The chemical problem at this site on DNA topoisomerase (ATP-hydrolyzing) is its mixed surface. Acidic loop residues, basic side chains, exposed backbone and a small hydrophobic patch sit close together, and a nanobody has to make up for the water it strips from each polar group. Everything said here about binding comes from a prediction of the interface, so structures and outcomes alike were computed, not measured.

Target: MHARIQARKTKEVTRRKNALESASMPSKLSDCQPGNDDIAELFIVEGDSALGTAKAARNSAFQALLPIRGKILNVQKASLAQMLSNKECASIIQVIGAGSGASFDIETARYNKIIMMTDADVDGAHIRTLLLTLFYRYMRPLVEAGHVYAAVPPLHRIALAGARKGEYIYTYSDDELAGRLAQLDAEHIPYADDIQRYKGLGEMDANQLADTTMDPRTRLLRRIRMEDAAQANDVFSLLMGDEVPPRRQFIVDNADDFDRSKIDT

Starting nanobody: QVQLQESGGGLVQAGGSLRLSCAASGFTVGSITMGWYRQAPGKEREFVAWISWKGRIKYADSVKGRFTISRDNAKNTVYLQMNSLKPEDTAVYYCARLDDLLNEDDAYWGQGTQVTVSS

Co-folded model of the target and the binder:
């Protein structure tokens, strides 16, 4: 009798505490299980189709999902004040749980990895620029310590045939694709003529997304370095600068010295 | 460039003590999970201890109570204090930076330092 009553009361107190903690987080967060914060991962996901697939692909024991809407904030028109008051940016800061600016405390961070999962197109690049600027300005220790990543989804899928039918090879560049096909040809390993090309994350099913982008054992991530974040911040500051004429004059005055490889974003 | 340099290995009699050091460069140890692993001849590399980026500590059962992992953020160095050493502790000890505890292929490894425990 005493032991069952105490166990029930302990359960009730724990359940009440967990409910209060959950109520303080954005409802759109698909959090992972508590107690795994040394390995926990936050995926910041762009796009409704990719989010649905990611929910099926993730390991909910340690992988959390937070959707972001890139169309809400146009990088070219957003001021610093608009960025700070943006509900998406505020949600990211709250979900990470380590504060911002001078009060940032990495020991209170809820995730070991922060992974940007966006498409490889122009809209995805704008979202990554905004996210990197946010991390650089307000959560810089995450970048310094190497906790911020970009997911690198595959560009191609080779479907093997014959004895290996049902097996796939994923490649992440045109050069890698060419090399893998040449290797398969040299080894006389048959494959389907129709090479799948991926235009975005929404074209993958859950198993494909897990294997190529989410599962730690098989995915490809690129760690964000301080220079990557600083460059994103410089690009953001230039686009949101108070005055346009200095940018025009810079281009004219430095045209002969331009290295065209340095102009790409 | 991430670099890890172990030191403090050597020959010691059973029951003795050694302190291993791992000097890190190219990153700050205080916000990264750092670990010690060991590899005896003819065996696979095995976990010894880690100290997480949040300051939590884990030991392998075989060393719990005898070994202590610590770090000194000012010196950017991780330590392994090994007490009550046994002949079965003989191995090459590796310092590791553990970006992903679920995938050791992502880890950065030092060159290792030999520890030999004689009976």

Numbering runs sequentially along each chain and follows no antibody scheme.

## Mutant 1: W53F/D106E

W53F/D106E improved predicted binding and became the working design. In CDR2, Trp53 had rested against target Ala109, Tyr111, Asn112 and His147, hydrogen bonding to Asn112. The smaller Phe lost that bond but kept touching Asn112 and His147 and, along with binder Ser52, settled against target Asp38. Binder Lys54 lost its salt bridge to target Asp37.

In CDR3, Asp106 had no lasting partner, whereas the longer Glu formed a salt bridge with target Lys113. Neither change was tested alone, so the credit could not be divided.

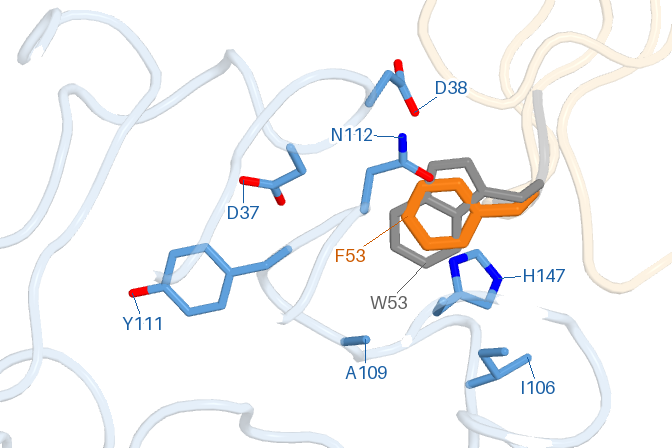
W53F, with the old side chain in gray, the new in orange, and target residues including Asp38, Asn112 and His147 in blue. Only one of the repeated predictions is pictured each time, with dashes for its possible hydrogen bonds; only those that persist from model to model count as bonds in the text.

## Mutant 2: K54M

K54M seemed to hurt predicted binding badly. The CDR2 lysine had lain against target Asp37 and donated hydrogen bonds to the backbone of Glu107 and Ala109. Met has similar reach but cannot donate those bonds, which may be why the mutant could not be placed reliably on the target.

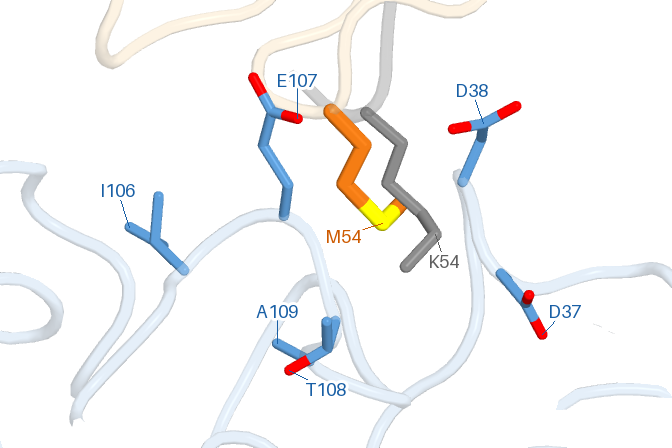
K54M near target Asp37, Glu107 and Ala109.

## Mutant 3: I32V

The I32V variant showed better modelled binding and was kept. Ile32 in CDR1 had only grazed target Ala145 and His147, while Val sat against Ala145. Binder Arg97 gained a hydrogen bond to the Ala145 backbone, although Phe53 left target Asp38. Trimming a carbon probably let this edge of the interface seat more closely.

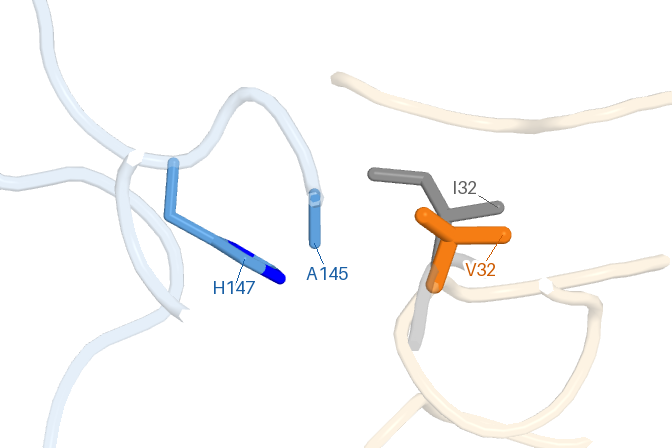
I32V beside target Ala145 and His147.

## Mutant 4: D100F/L102M

D100F/L102M amounted to a large downgrade in predicted binding. In CDR3, Asp100 had paired with target Arg219 and leaned on Lys113, while Leu102 covered the hydrophobic Ile39, Phe62 and Pro216. No trustworthy complex emerged for the mutant. Losing the charge was a plausible cause, but the Met could also have contributed.

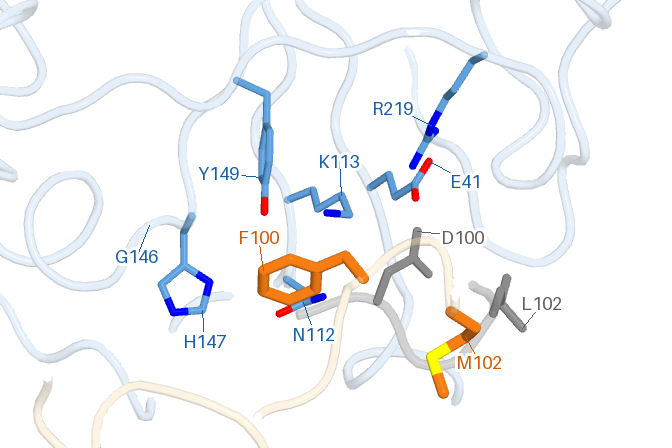
D100F/L102M laid onto the earlier design's pose, with target Glu41, Lys113 and Arg219.

## Mutant 5: D100G

D100G greatly weakened computed binding, again leaving no dependable placement. Replacing binder Asp100 was therefore damaging by itself. Although it sat near the like-charged target Glu41, its salt bridge to Arg219 and contact with Lys113 apparently outweighed that repulsion. Gly may also have loosened the loop, but the missing carboxylate was what it shared with Phe.

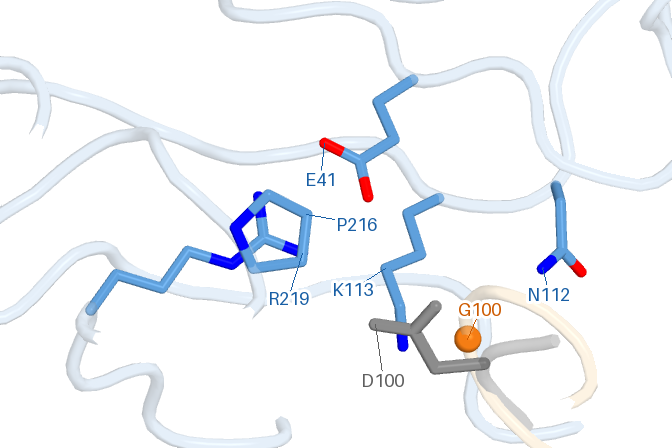
D100G among target Glu41, Lys113 and Arg219.

## Mutant 6: R56N

R56N seemed to help binding in the model and joined the working design. Arg56 in CDR2 had formed a salt bridge with target Asp38. Asn stayed against that residue and hydrogen bonded to it instead. Binder Phe53 regained contact with Asp38 as Leu101 lost it. An exposed salt bridge costs desolvation and side-chain freedom, so a compact amide may have been the cheaper partner.

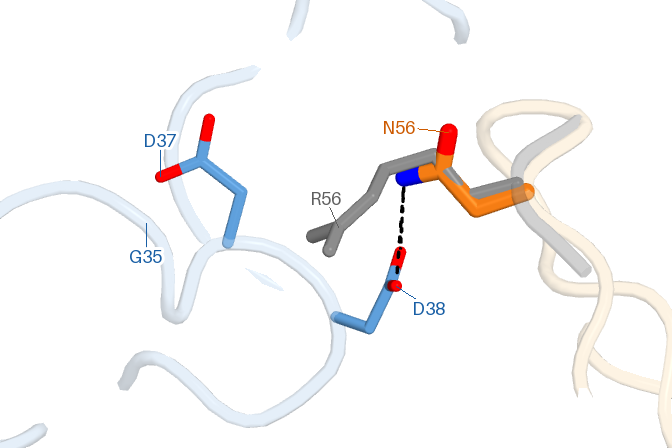
R56N beside target Gly35, Asp37 and Asp38.

## Mutant 7: N56S

The N56S variant showed poorer predicted binding. Ser kept the hydrogen bond to target Asp38 but lost the packing that Asn had supplied, suggesting it was too small. A backbone hydrogen bond gained between binder Asp99 and target Lys113 did not compensate.

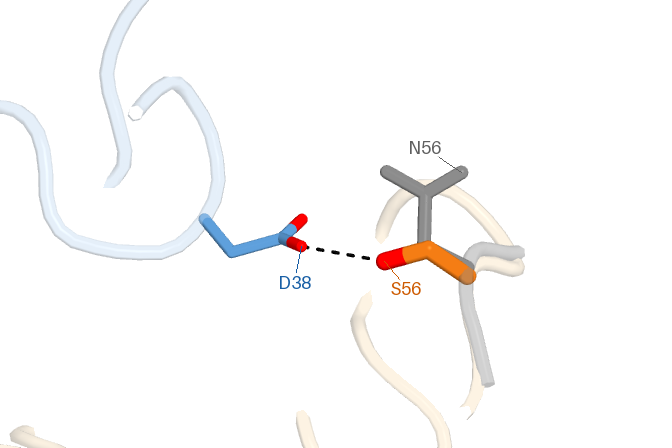
N56S next to target Asp38.

## Mutant 8: Y108D

Think of Y108D as a downgrade to modelled binding. Tyr108 in CDR3 had hydrogen bonded to target Arg223, whereas Asp made no persistent contact. An acid near an arginine sounds attractive, but this one was probably too short to reach.

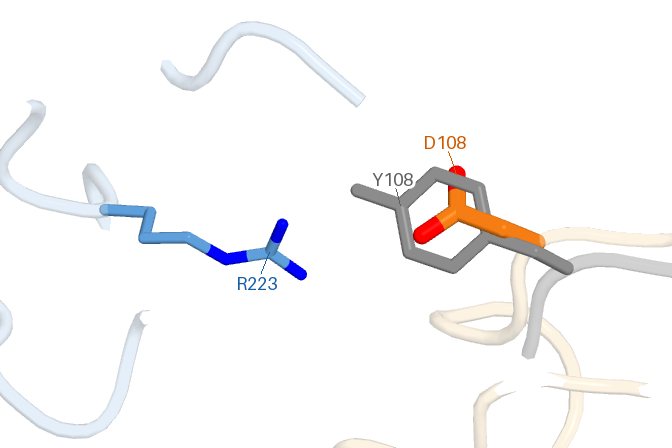
Y108D and target Arg223.

## Mutant 9: D105S

D105S had essentially no effect on predicted binding and was not carried forward. Neither side chain at this CDR3 position engaged the target steadily, so there was presumably little to gain or lose.

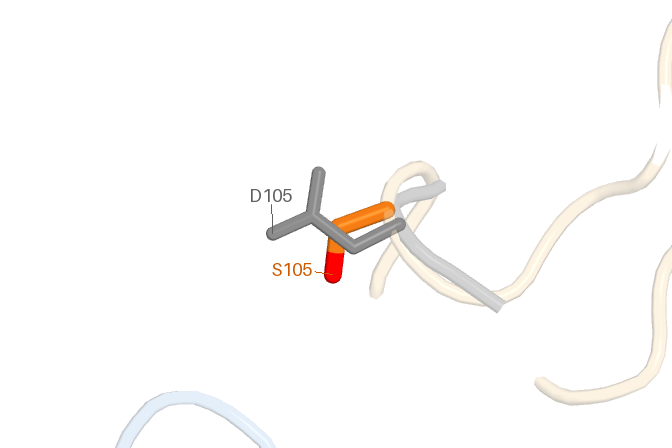
D105S, with no target residue close enough to draw.

## Mutant 10: F53S/K54Y

F53S/K54Y appeared to hurt computed binding severely, and the mutant's position on the target was left uncertain. Ser removed the CDR2 ring that had covered target Asp38, Asn112 and His147. Tyr removed the amine that had bonded to the target backbone at Glu107 and Ala109. The result agreed with K54M, but the separate cost of F53S remained unknown.

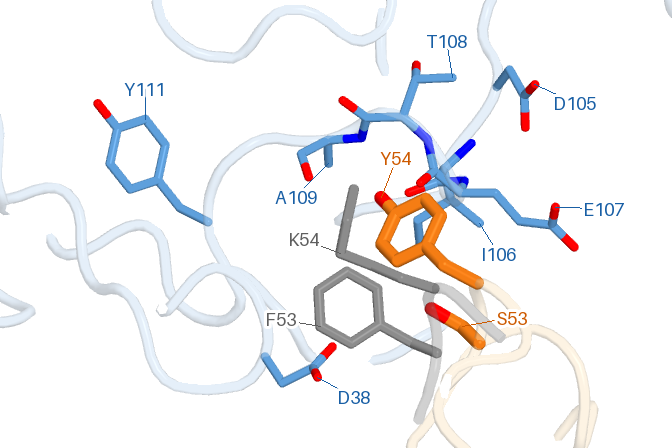
F53S/K54Y laid onto the earlier design's pose, near target Asp38, Glu107, Ala109 and Tyr111.

## Mutant 11: S52T

The S52T variant showed weaker binding in the prediction. Like Ser, Thr at this CDR2 position touched and hydrogen bonded to target Asp38, but binder Trp50 lost its own contact with that residue. The added methyl group may have crowded a closely fitted cluster.

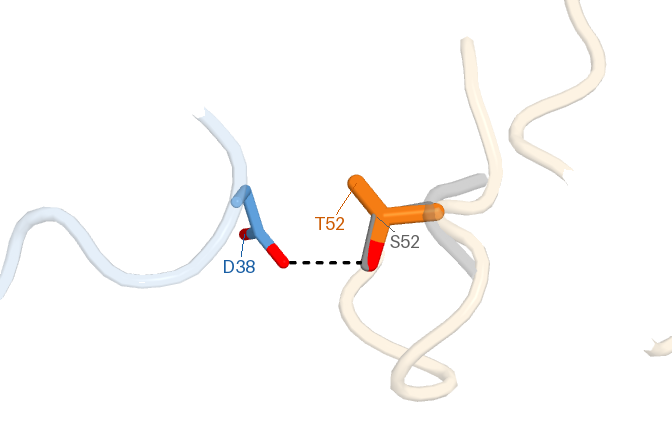
S52T next to target Asp38.

## Mutant 12: L101W

L101W came out as a downgrade to expected binding. Trp kept this CDR3 position against target Ile39, but the neighboring binder Leu102 lost its hold there. Binder Asp99 gained a backbone hydrogen bond to target Lys113, which was not enough. The bulky ring probably displaced useful packing on a patch with little room.

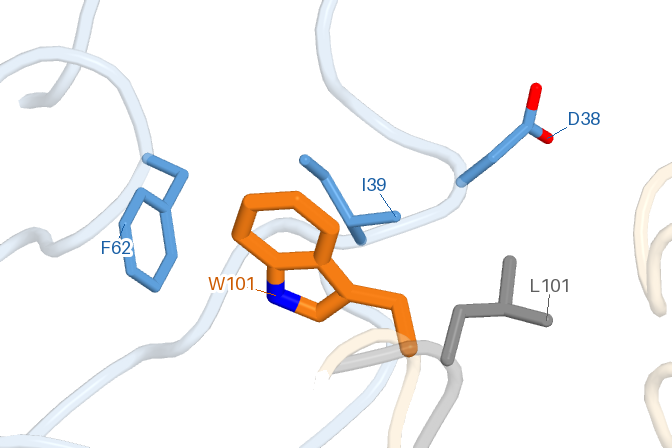
L101W with target Asp38, Ile39 and Phe62.

## Mutant 13: D99N

D99N weakened predicted binding. The CDR3 residue retained its backbone hydrogen bond to target Asn112 but lost the salt bridge to Arg223. Asn is nearly the same shape as Asp, so this pointed fairly cleanly to the charge.

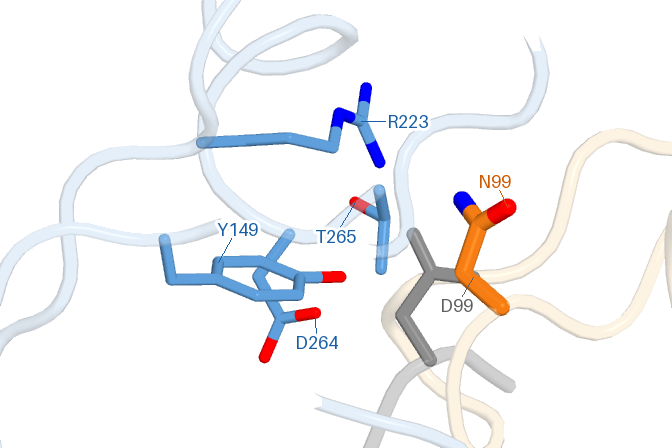
D99N near target Tyr149 and Arg223.

## Mutant 14: N56K

N56K seemed to hurt modelled binding sharply. Lys exchanged the hydrogen bond to target Asp38 for a salt bridge, and binder Phe53 lost contact with Asp38, much as with Arg56. Long cations may have disturbed the local packing, though the contacts did not explain the size of the drop.

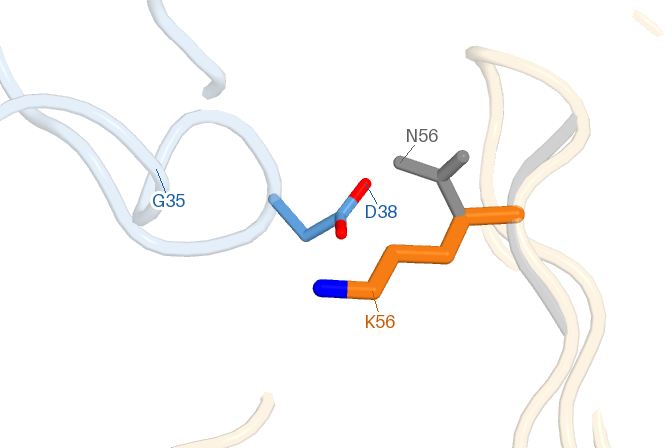
N56K with the old binder laid onto the new pose, beside target Gly35 and Asp38.

## Mutant 15: V32L/S52N

The V32L/S52N variant showed far poorer predicted binding and gave no convincing complex. Binder Val32 had fitted against target Ala145, and binder Ser52 had bonded to target Asp38. Both changes added bulk where the larger Ile and Thr had already done worse, so crowding was plausible, though neither could be singled out.

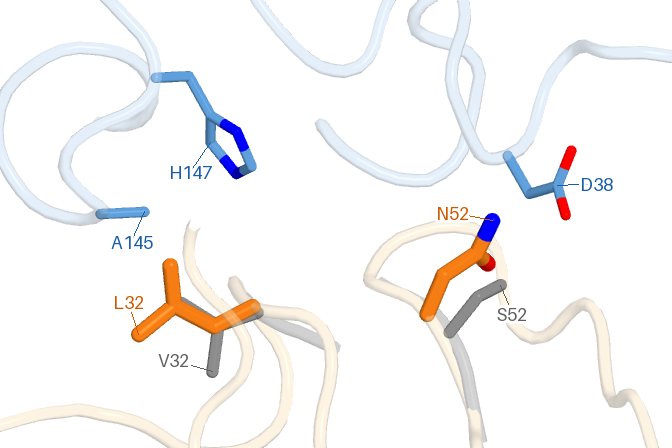
V32L/S52N with target Asp38, Ala145 and His147.

## The resulting design

The best design combined I32V/W53F/R56N/D106E. It was predicted to bind far better than the start, with a confidently modelled interface that also included a salt bridge from framework Arg71 to target Glu107.

Final nanobody: QVQLQESGGGLVQAGGSLRLSCAASGFTVGSVTMGWYRQAPGKEREFVAWISFKGNIKYADSVKGRFTISRDNAKNTVYLQMNSLKPEDTAVYYCARLDDLLNEDEAYWGQGTQVTVSS

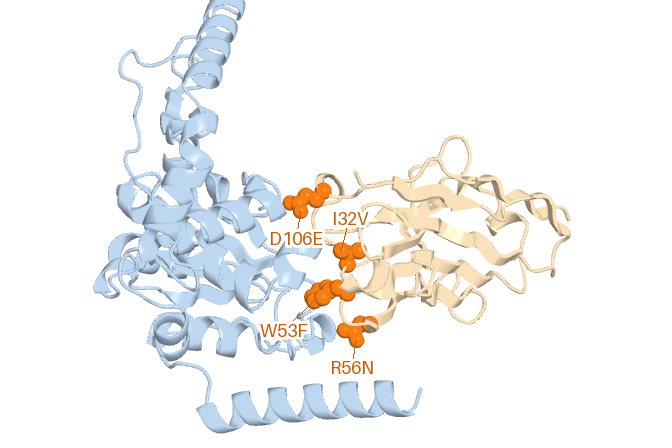
The whole final complex, with the target pale blue, the binder pale orange and side chains that differ from the start as orange spheres.

## What this target wants

Around target Asp38, the predictions favored compact, neutral hydrogen bonders, binder Ser52 and Asn56, flanked by the rings of Trp50 and Phe53. They favored Lys54 as a donor to the target backbone, and acids at binder positions 99 and 100 facing target Arg223 and Arg219. Binder Tyr108 supplied the reach to Arg223, while Glu106 paired with target Lys113, although its benefit was never separated from that of Phe53. The hydrophobic spots suited modest side chains: binder Val32 on target Ala145, and binder Leu101 and Leu102 on the Ile39 and Phe62 patch.

The predictions argued against extra bulk at binder positions 32, 52 and 101, removing the charge at 54, 99 or 100, and swapping Asn56 or Tyr108 for something shorter. They also disfavored a long cation at 56, even with an acid directly opposite.